The starting design is a 77-residue helical minibinder against the cellulose biosynthesis protein BcsD.

Target sequence: MKTPTPWMNDKDVQSADLTYYRRTQRQRSPQWRGFLSALLGELHSGADPEEVRNFMRQVGRRMAQATPLTKVETLEELEAAMNRVWAEMDWGWVRLNAVADGVRILHGAYPDVASGADDKIWQSAWASVLEGVYTVWLQAQGSPIDKTLRVSDSAEPLELFHGV

Starting binder sequence: QISLKFVLAFLNAKRFEKNEKLGDLLKEGIQALRENAGDDSPESRRYRERILRRLGERSPEAAEVYRRLIERVERRQ

This is the structural model for those sequences.
Amino acid sequence: MKTPTPWMNDKDVQSADLTYYRRTQRQRSPQWRGFLSALLGELHSGADPEEVRNFMRQVGRRMAQATPLTKVETLEELEAAMNRVWAEMDWGWVRLNAVADGVRILHGAYPDVASGADDKIWQSAWASVLEGVYTVWLQAQGSPIDKTLRVSDSAEPLELFHGV
Amino acid sequence: QISLKFVLAFLNAKRFEKNEKLGDLLKEGIQALRENAGDDSPESRRYRERILRRLGERSPEAAEVYRRLIERVERRQ
Repeated sequence: MKTPTPWMNDKDVQSADLTYYRRTQRQRSPQWRGFLSALLGELHSGADPEEVRNFMRQVGRRMAQATPLTKVETLEELEAAMNRVWAEMDWGWVRLNAVADGVRILHGAYPDVASGADDKIWQSAWASVLEGVYTVWLQAQGSPIDKTLRVSDSAEPLELFHGV
Repeated sequence: QISLKFVLAFLNAKRFEKNEKLGDLLKEGIQALRENAGDDSPESRRYRERILRRLGERSPEAAEVYRRLIERVERRQ
């Protein structure tokens, strides 16, 4: 996305530009692209969609447990800490916004292992991984909420919500 | 710059929204604490104690949420 839409604020525009830059300037790893595509395809063909989502959430929980964050005092510090992990993994970027009912989470430039008509299935799987990651990270900061959920069909960025 | 402890406190208050009076009381207490975080006057302390007592009459769990937030705010200051 090179031109901002009317609904995007300045922070979201900057993040969308980073997503576009990463997708156009980075080489995907050829060692893993085909394997991951086949793995996700087999999972979706062999299991109920909700079972796949639950599995991917557990994968996300393990990822967060392997990369614990230090305790921080502000949402901006938390966002920066999360982004350091994502940058090291080449898993894109995150933006956090406090809203009335919880924390809105935008995540862009996540790994792209699908194309064409199957995009929604892969987006759901990766969103579920991120649901698990963000739940663990926020609980470690003291959140009493045990879930983070994708809340829109947006794919770039994925939109998640931590709260009730 | 957004204080994480108050973001998490308001999230915690939502756990009590099924009891509307309890949820509203907890949110009132959290909001007042955020607005008056540096106020260590006897009047502010009495207000916090009153809210804490009223919460405890309805829910020891909600009172504990509020008490822990008070401690974090007071220790930091």

The binder sits on the target through its opening loop and first helix. Its Ile2 and Leu4 form backbone hydrogen bonds with target Leu75 and Glu73, respectively. Binder Leu8, Leu11, Asn12 and Arg15 line the target stretch from Gln141 to Ile145, and binder Lys14 forms a salt bridge with target Asp101. All structures and binding outcomes here are computed, not measured.

## Variant 1

Does L4Y+K14P enhance binding to the target?

Result: No, predicted binding falls sharply.

Binder Leu4 originally nestles against target Val72, Thr74, Leu78 and Gln141, while binder Lys14 pairs with target Asp101. The variant cannot be placed reliably. Tyrosine may crowd its site, and proline removes a charge and may distort the helix; either could be responsible.

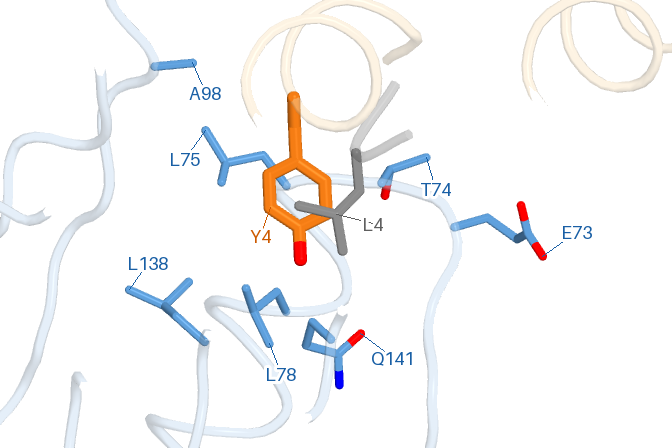
L4Y, with the old side chain gray, the new one orange, and target residues including Thr74, Leu78 and Gln141 blue. Throughout, dashed lines are the polar contacts of just the one model drawn; the description keeps to bonds found in a majority of the models.

## Variant 2

What happens to binding in the N12E+R58E variant?

Result: It likely goes up, and both mutations are kept.

Binder Glu12 rests on target Pro144 just as asparagine does, and binder position 58 has no lasting target contact in either form. The contacts leave the gain unexplained.

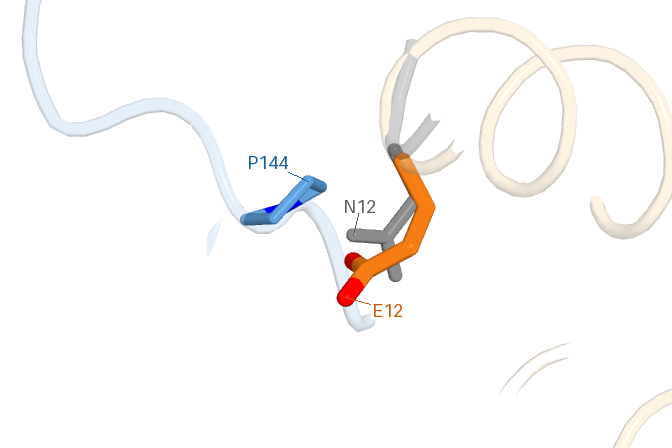
N12E beside target Pro144.

## Variant 3

Is K5L+L11Y likely to gain or lose affinity?

Result: It is likely to lose a great deal.

Beforehand, binder Lys5 forms a salt bridge with target Glu73, and binder Leu11 lies against target Pro144 and Ile145. Afterward, no dependable binding arrangement emerges. Tyrosine may be too bulky for that nonpolar patch, but its effect cannot be separated from that of K5L.

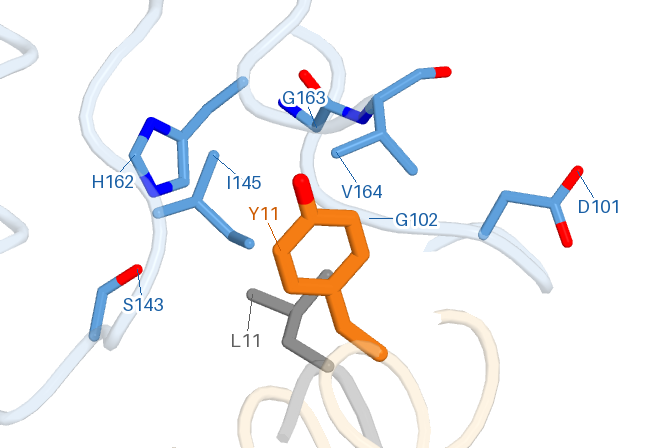
L11Y near target Gly102, Ile145 and Val164.

## Variant 4

If the best design so far acquires Q1R+I2V+E12W+K27R, which way does binding move?

Result: Upward, most likely, and all four carry forward.

Binder Trp12 keeps the contact with target Pro144 and adds a hydrogen bond to the target's Gly142 backbone; its indole offers both a flat face and an NH donor. Binder Val2 retains target Leu75, trading contact with Ala98 for packing and a hydrogen bond with Glu76. Binder Arg1 only grazes the target, and position 27 stays clear. Tryptophan and valine are plausible contributors, though neither is isolated.

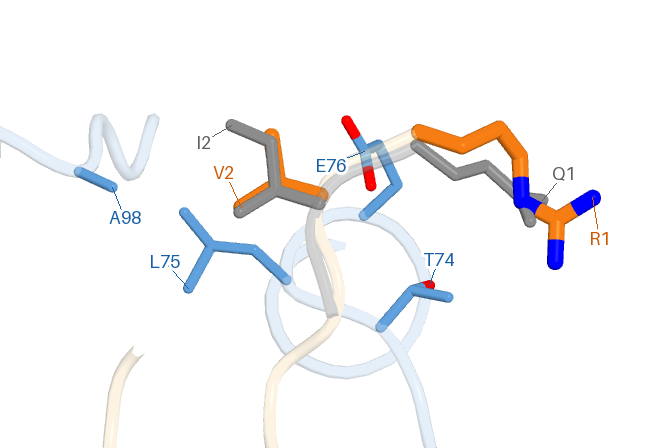
I2V and Q1R with target Thr74, Leu75, Glu76 and Ala98.

## Variant 5

What does K5P do to the strength of the complex?

Result: It is predicted to strengthen it, and is kept.

By now binder Lys5 only brushes target Glu73, whereas proline settles against it. Proline is often comfortable at the start of a helix, so it may also steady this segment.

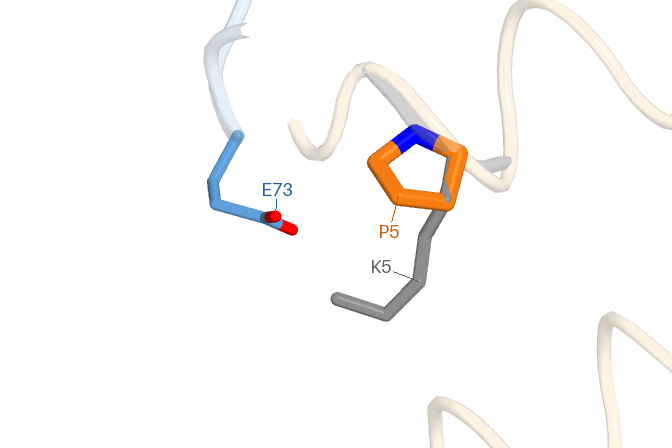
K5P beside target Glu73.

## Variant 6

Does V2S enhance binding?

Result: No, it reduces predicted binding.

Binder Ser2 preserves the backbone hydrogen bonds to target Leu75 and Glu76 and still touches Leu75, but loses valine's packing against Glu76. This suggests that nonpolar bulk matters here beyond the backbone bonds.

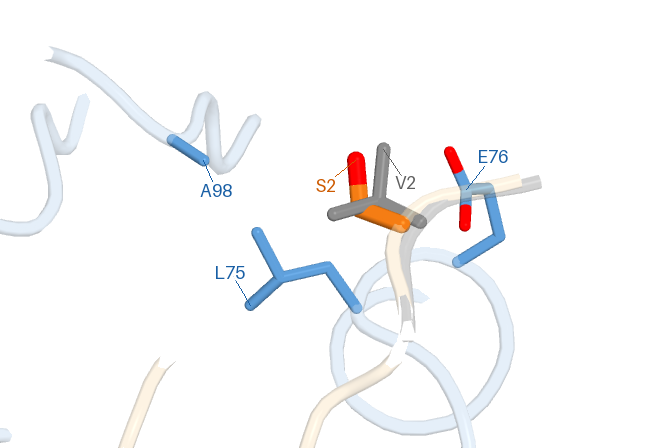
V2S with target Leu75, Glu76 and Ala98.

## Variant 7

What happens to binding with V2Q+W12V?

Result: It likely drops steeply.

Binder Val2 had been holding target Leu75 and Glu76, and binder Trp12 target Gly142 and Pro144; the variant yields no trustworthy placement. Polar glutamine may suit the first site poorly, while valine lacks tryptophan's reach and side-chain donor. Their shares of the loss are unknown.

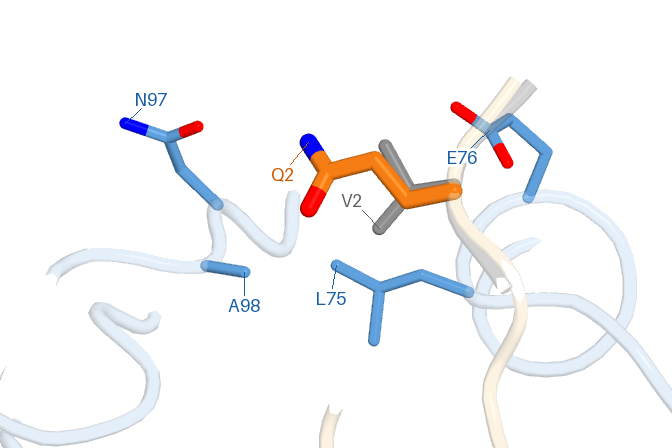
V2Q near target Leu75, Glu76, Asn97 and Ala98.

## Variant 8

Should D24A+R68D be expected to gain or lose affinity?

Result: It is likely to gain, and both mutations stay.

Neither binder position touches the target steadily before or after, so the contacts offer no direct explanation.

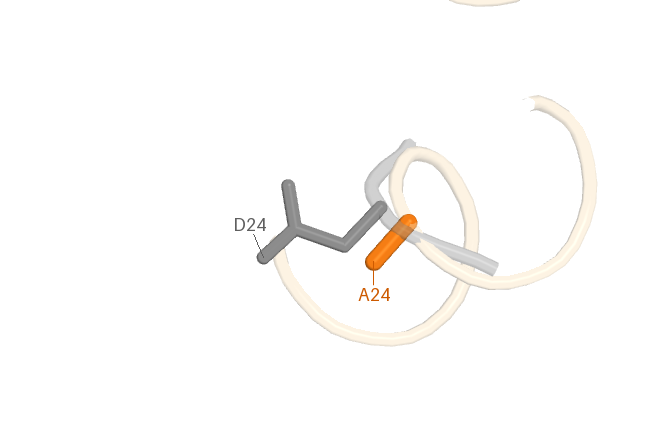
D24A, with no target residue close enough to draw.

## Variant 9

Suppose the best design so far acquires V65A+L69I: where does binding go?

Result: Most likely upward, so the pair is retained.

Both positions lie in the binder's fourth helix, without steady target contact. Elsewhere, binder Leu4, Leu11 and Lys14 gain packing against target Glu73, Gly102 and Asp101, respectively. Internal repacking may help seat the first helix.

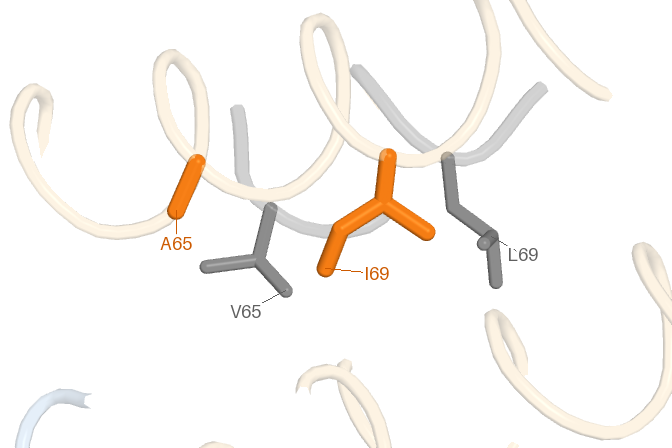
V65A and L69I, with no target residue near enough to show.

## Variant 10

How does L8S+R72Y affect the strength of the complex?

Result: It is predicted to weaken it greatly.

Binder Leu8 covers target Gln141, Gly142 and Ser143; serine offers only a hydrogen bond to the Gly142 backbone. Binder Arg72 hydrogen-bonds to the backbones of target Val72 and Gln141; tyrosine instead leans on target Glu73. Binder Pro5, Leu11 and Lys14 also lose packing. Either mutation could be removing an anchor.

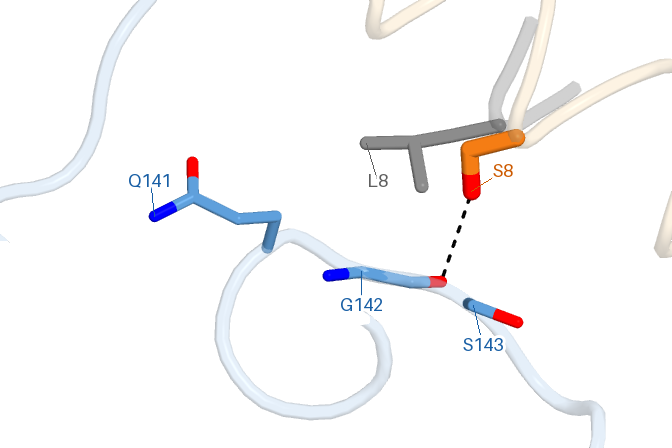
L8S against target Gln141, Gly142 and Ser143.

## Variant 11

Does L8I+Y66F+E74R enhance binding?

Result: Yes, predicted binding improves, and all three are adopted.

Binder Ile8 covers the same target residues as leucine, consistent with a site that suits aliphatic side chains. Binder positions 66 and 74 remain off the interface, and binder Leu4 loses packing against target Glu73. These contacts do not account for the improvement.

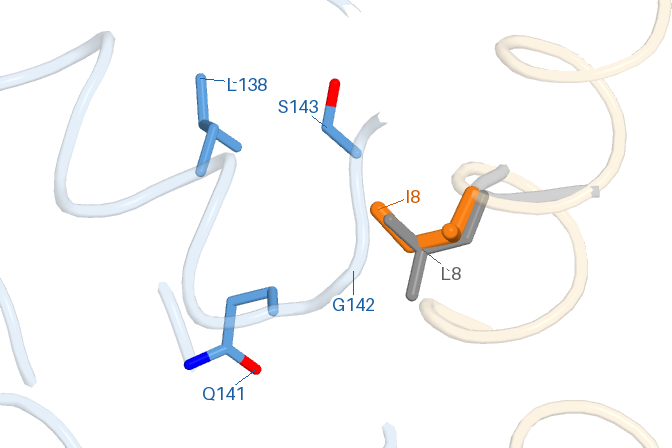
L8I with target Leu138, Gln141, Gly142 and Ser143.

## Variant 12

What becomes of binding in the L4I+D68Q variant?

Result: It likely goes down.

Binder Ile4 keeps its backbone bond but shifts its packing from target Gln141 toward Glu73 and Leu75. Binder Asp68 by now has a salt bridge with target Lys71, which neutral glutamine loses. Binder Val2 and Leu11 also shed contacts. Altered branching, lost charge pairing or both may explain the decline.

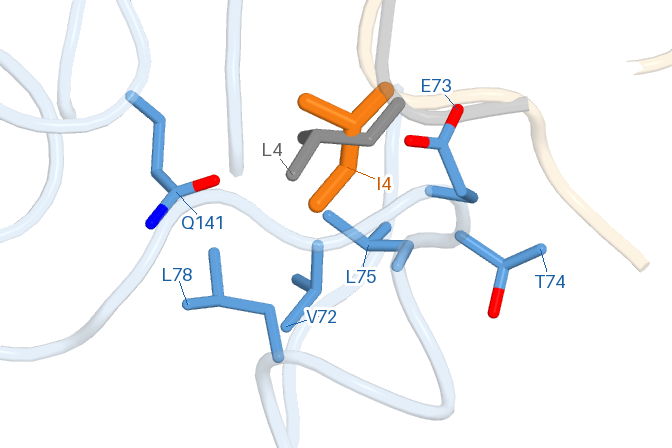
L4I among target Val72, Glu73, Leu75, Leu78 and Gln141.

## Variant 13

Is affinity likely to rise or fall with S3A+K14Y+R72D?

Result: It is likely to fall substantially.

Binder position 3 stays peripheral. Binder Tyr14 still touches target Asp101 and Val164 but cannot form lysine's salt bridge. Binder Asp72 loses arginine's hydrogen bonds to the target backbone. The links from binder Asp68 to target Lys71 and binder Arg15 to target Ile145 also vanish. Removing either basic side chain could be costly.

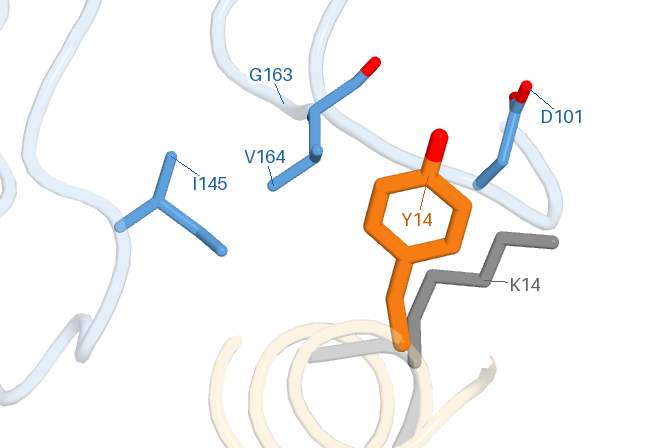
K14Y near target Asp101, Ile145 and Val164.

## Variant 14

What does R1M do to the strength of the complex?

Result: Nothing notable is predicted, so arginine stays.

Binder Met1 lies against target Thr74 and Glu76, which arginine only skims. Extra contact at a presumably mobile chain end seems to be worth little.

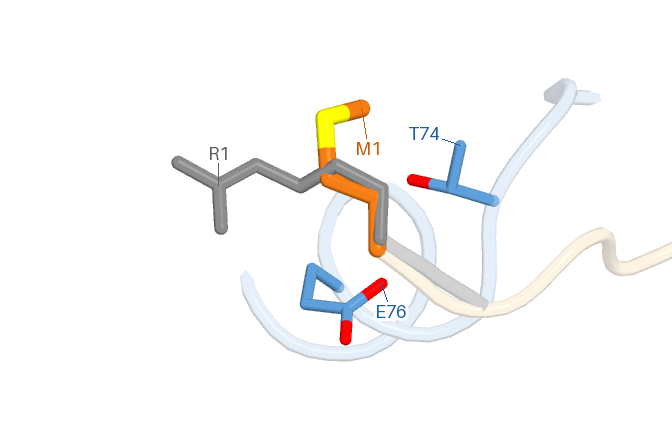
R1M beside target Thr74 and Glu76.

## Variant 15

If the best design so far takes on D68E+R72E, which direction does binding move?

Result: Far downward, most likely.

Binder Glu68 keeps aspartate's charge yet loses the salt bridge to target Lys71. Binder Glu72 cannot donate arginine's hydrogen bonds to target Val72 and Gln141. Binder Arg76 picks up a bond to the target's Val72 backbone, but binder Arg75 loses its salt bridge with target Glu73. The fourth helix appears to lose much of its grip, though neither mutation is tested alone.

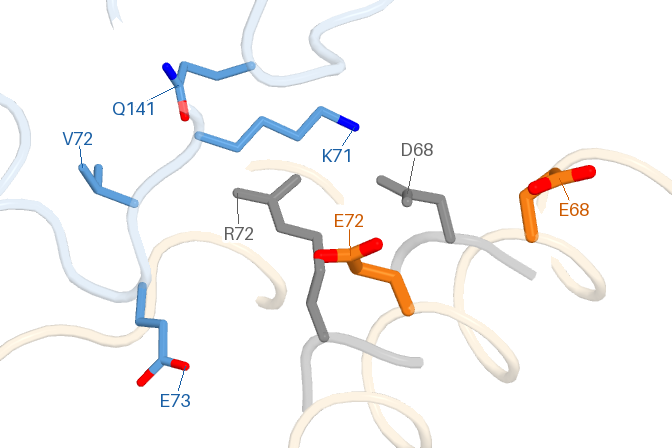
R72E and D68E with target Lys71, Val72, Glu73 and Gln141.

## The final design

The overall best is variant 11, whose predicted binding is far better than the starting design's and whose interface is modelled with confidence.

Final binder sequence: RVSLPFVIAFLWAKRFEKNEKLGALLREGIQALRENAGDDSPESRRYRERILRRLGEESPEAAEAFRDIIERVRRRQ

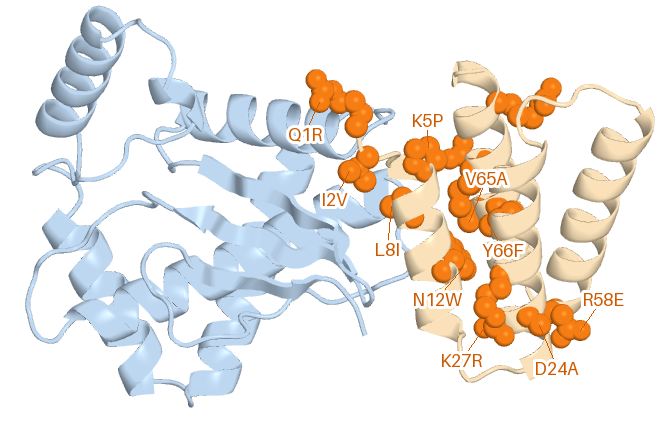
The final complex, with the target pale blue, the binder pale orange, and side chains that differ from the start as orange spheres.

Along the target's Val72 to Leu78 segment, the predictions favor backbone hydrogen bonds supported by nonpolar side chains: valine at binder position 2, leucine at 4 and proline at 5. Against target Gln141 to Ile145, they favor isoleucine or leucine at binder position 8, leucine at 11 and tryptophan at 12, with the unvaried Arg15 alongside.

Polar contacts complete the interface. Binder Lys14, Asp68 and Arg75 pair with target Asp101, Lys71 and Glu73, respectively. Binder Arg72 donates hydrogen bonds to the target backbone despite the like charge of target Lys71 nearby, and every variant replacing it fares far worse.

The clearest thing to avoid is serine at binder position 2. With less certainty, because the mutations come in combinations, the predictions also disfavor glutamine at 2, tyrosine at 4, 11 or 14, isoleucine at 4, serine at 8, valine at 12, proline at 14, and replacing binder Asp68 or Arg72.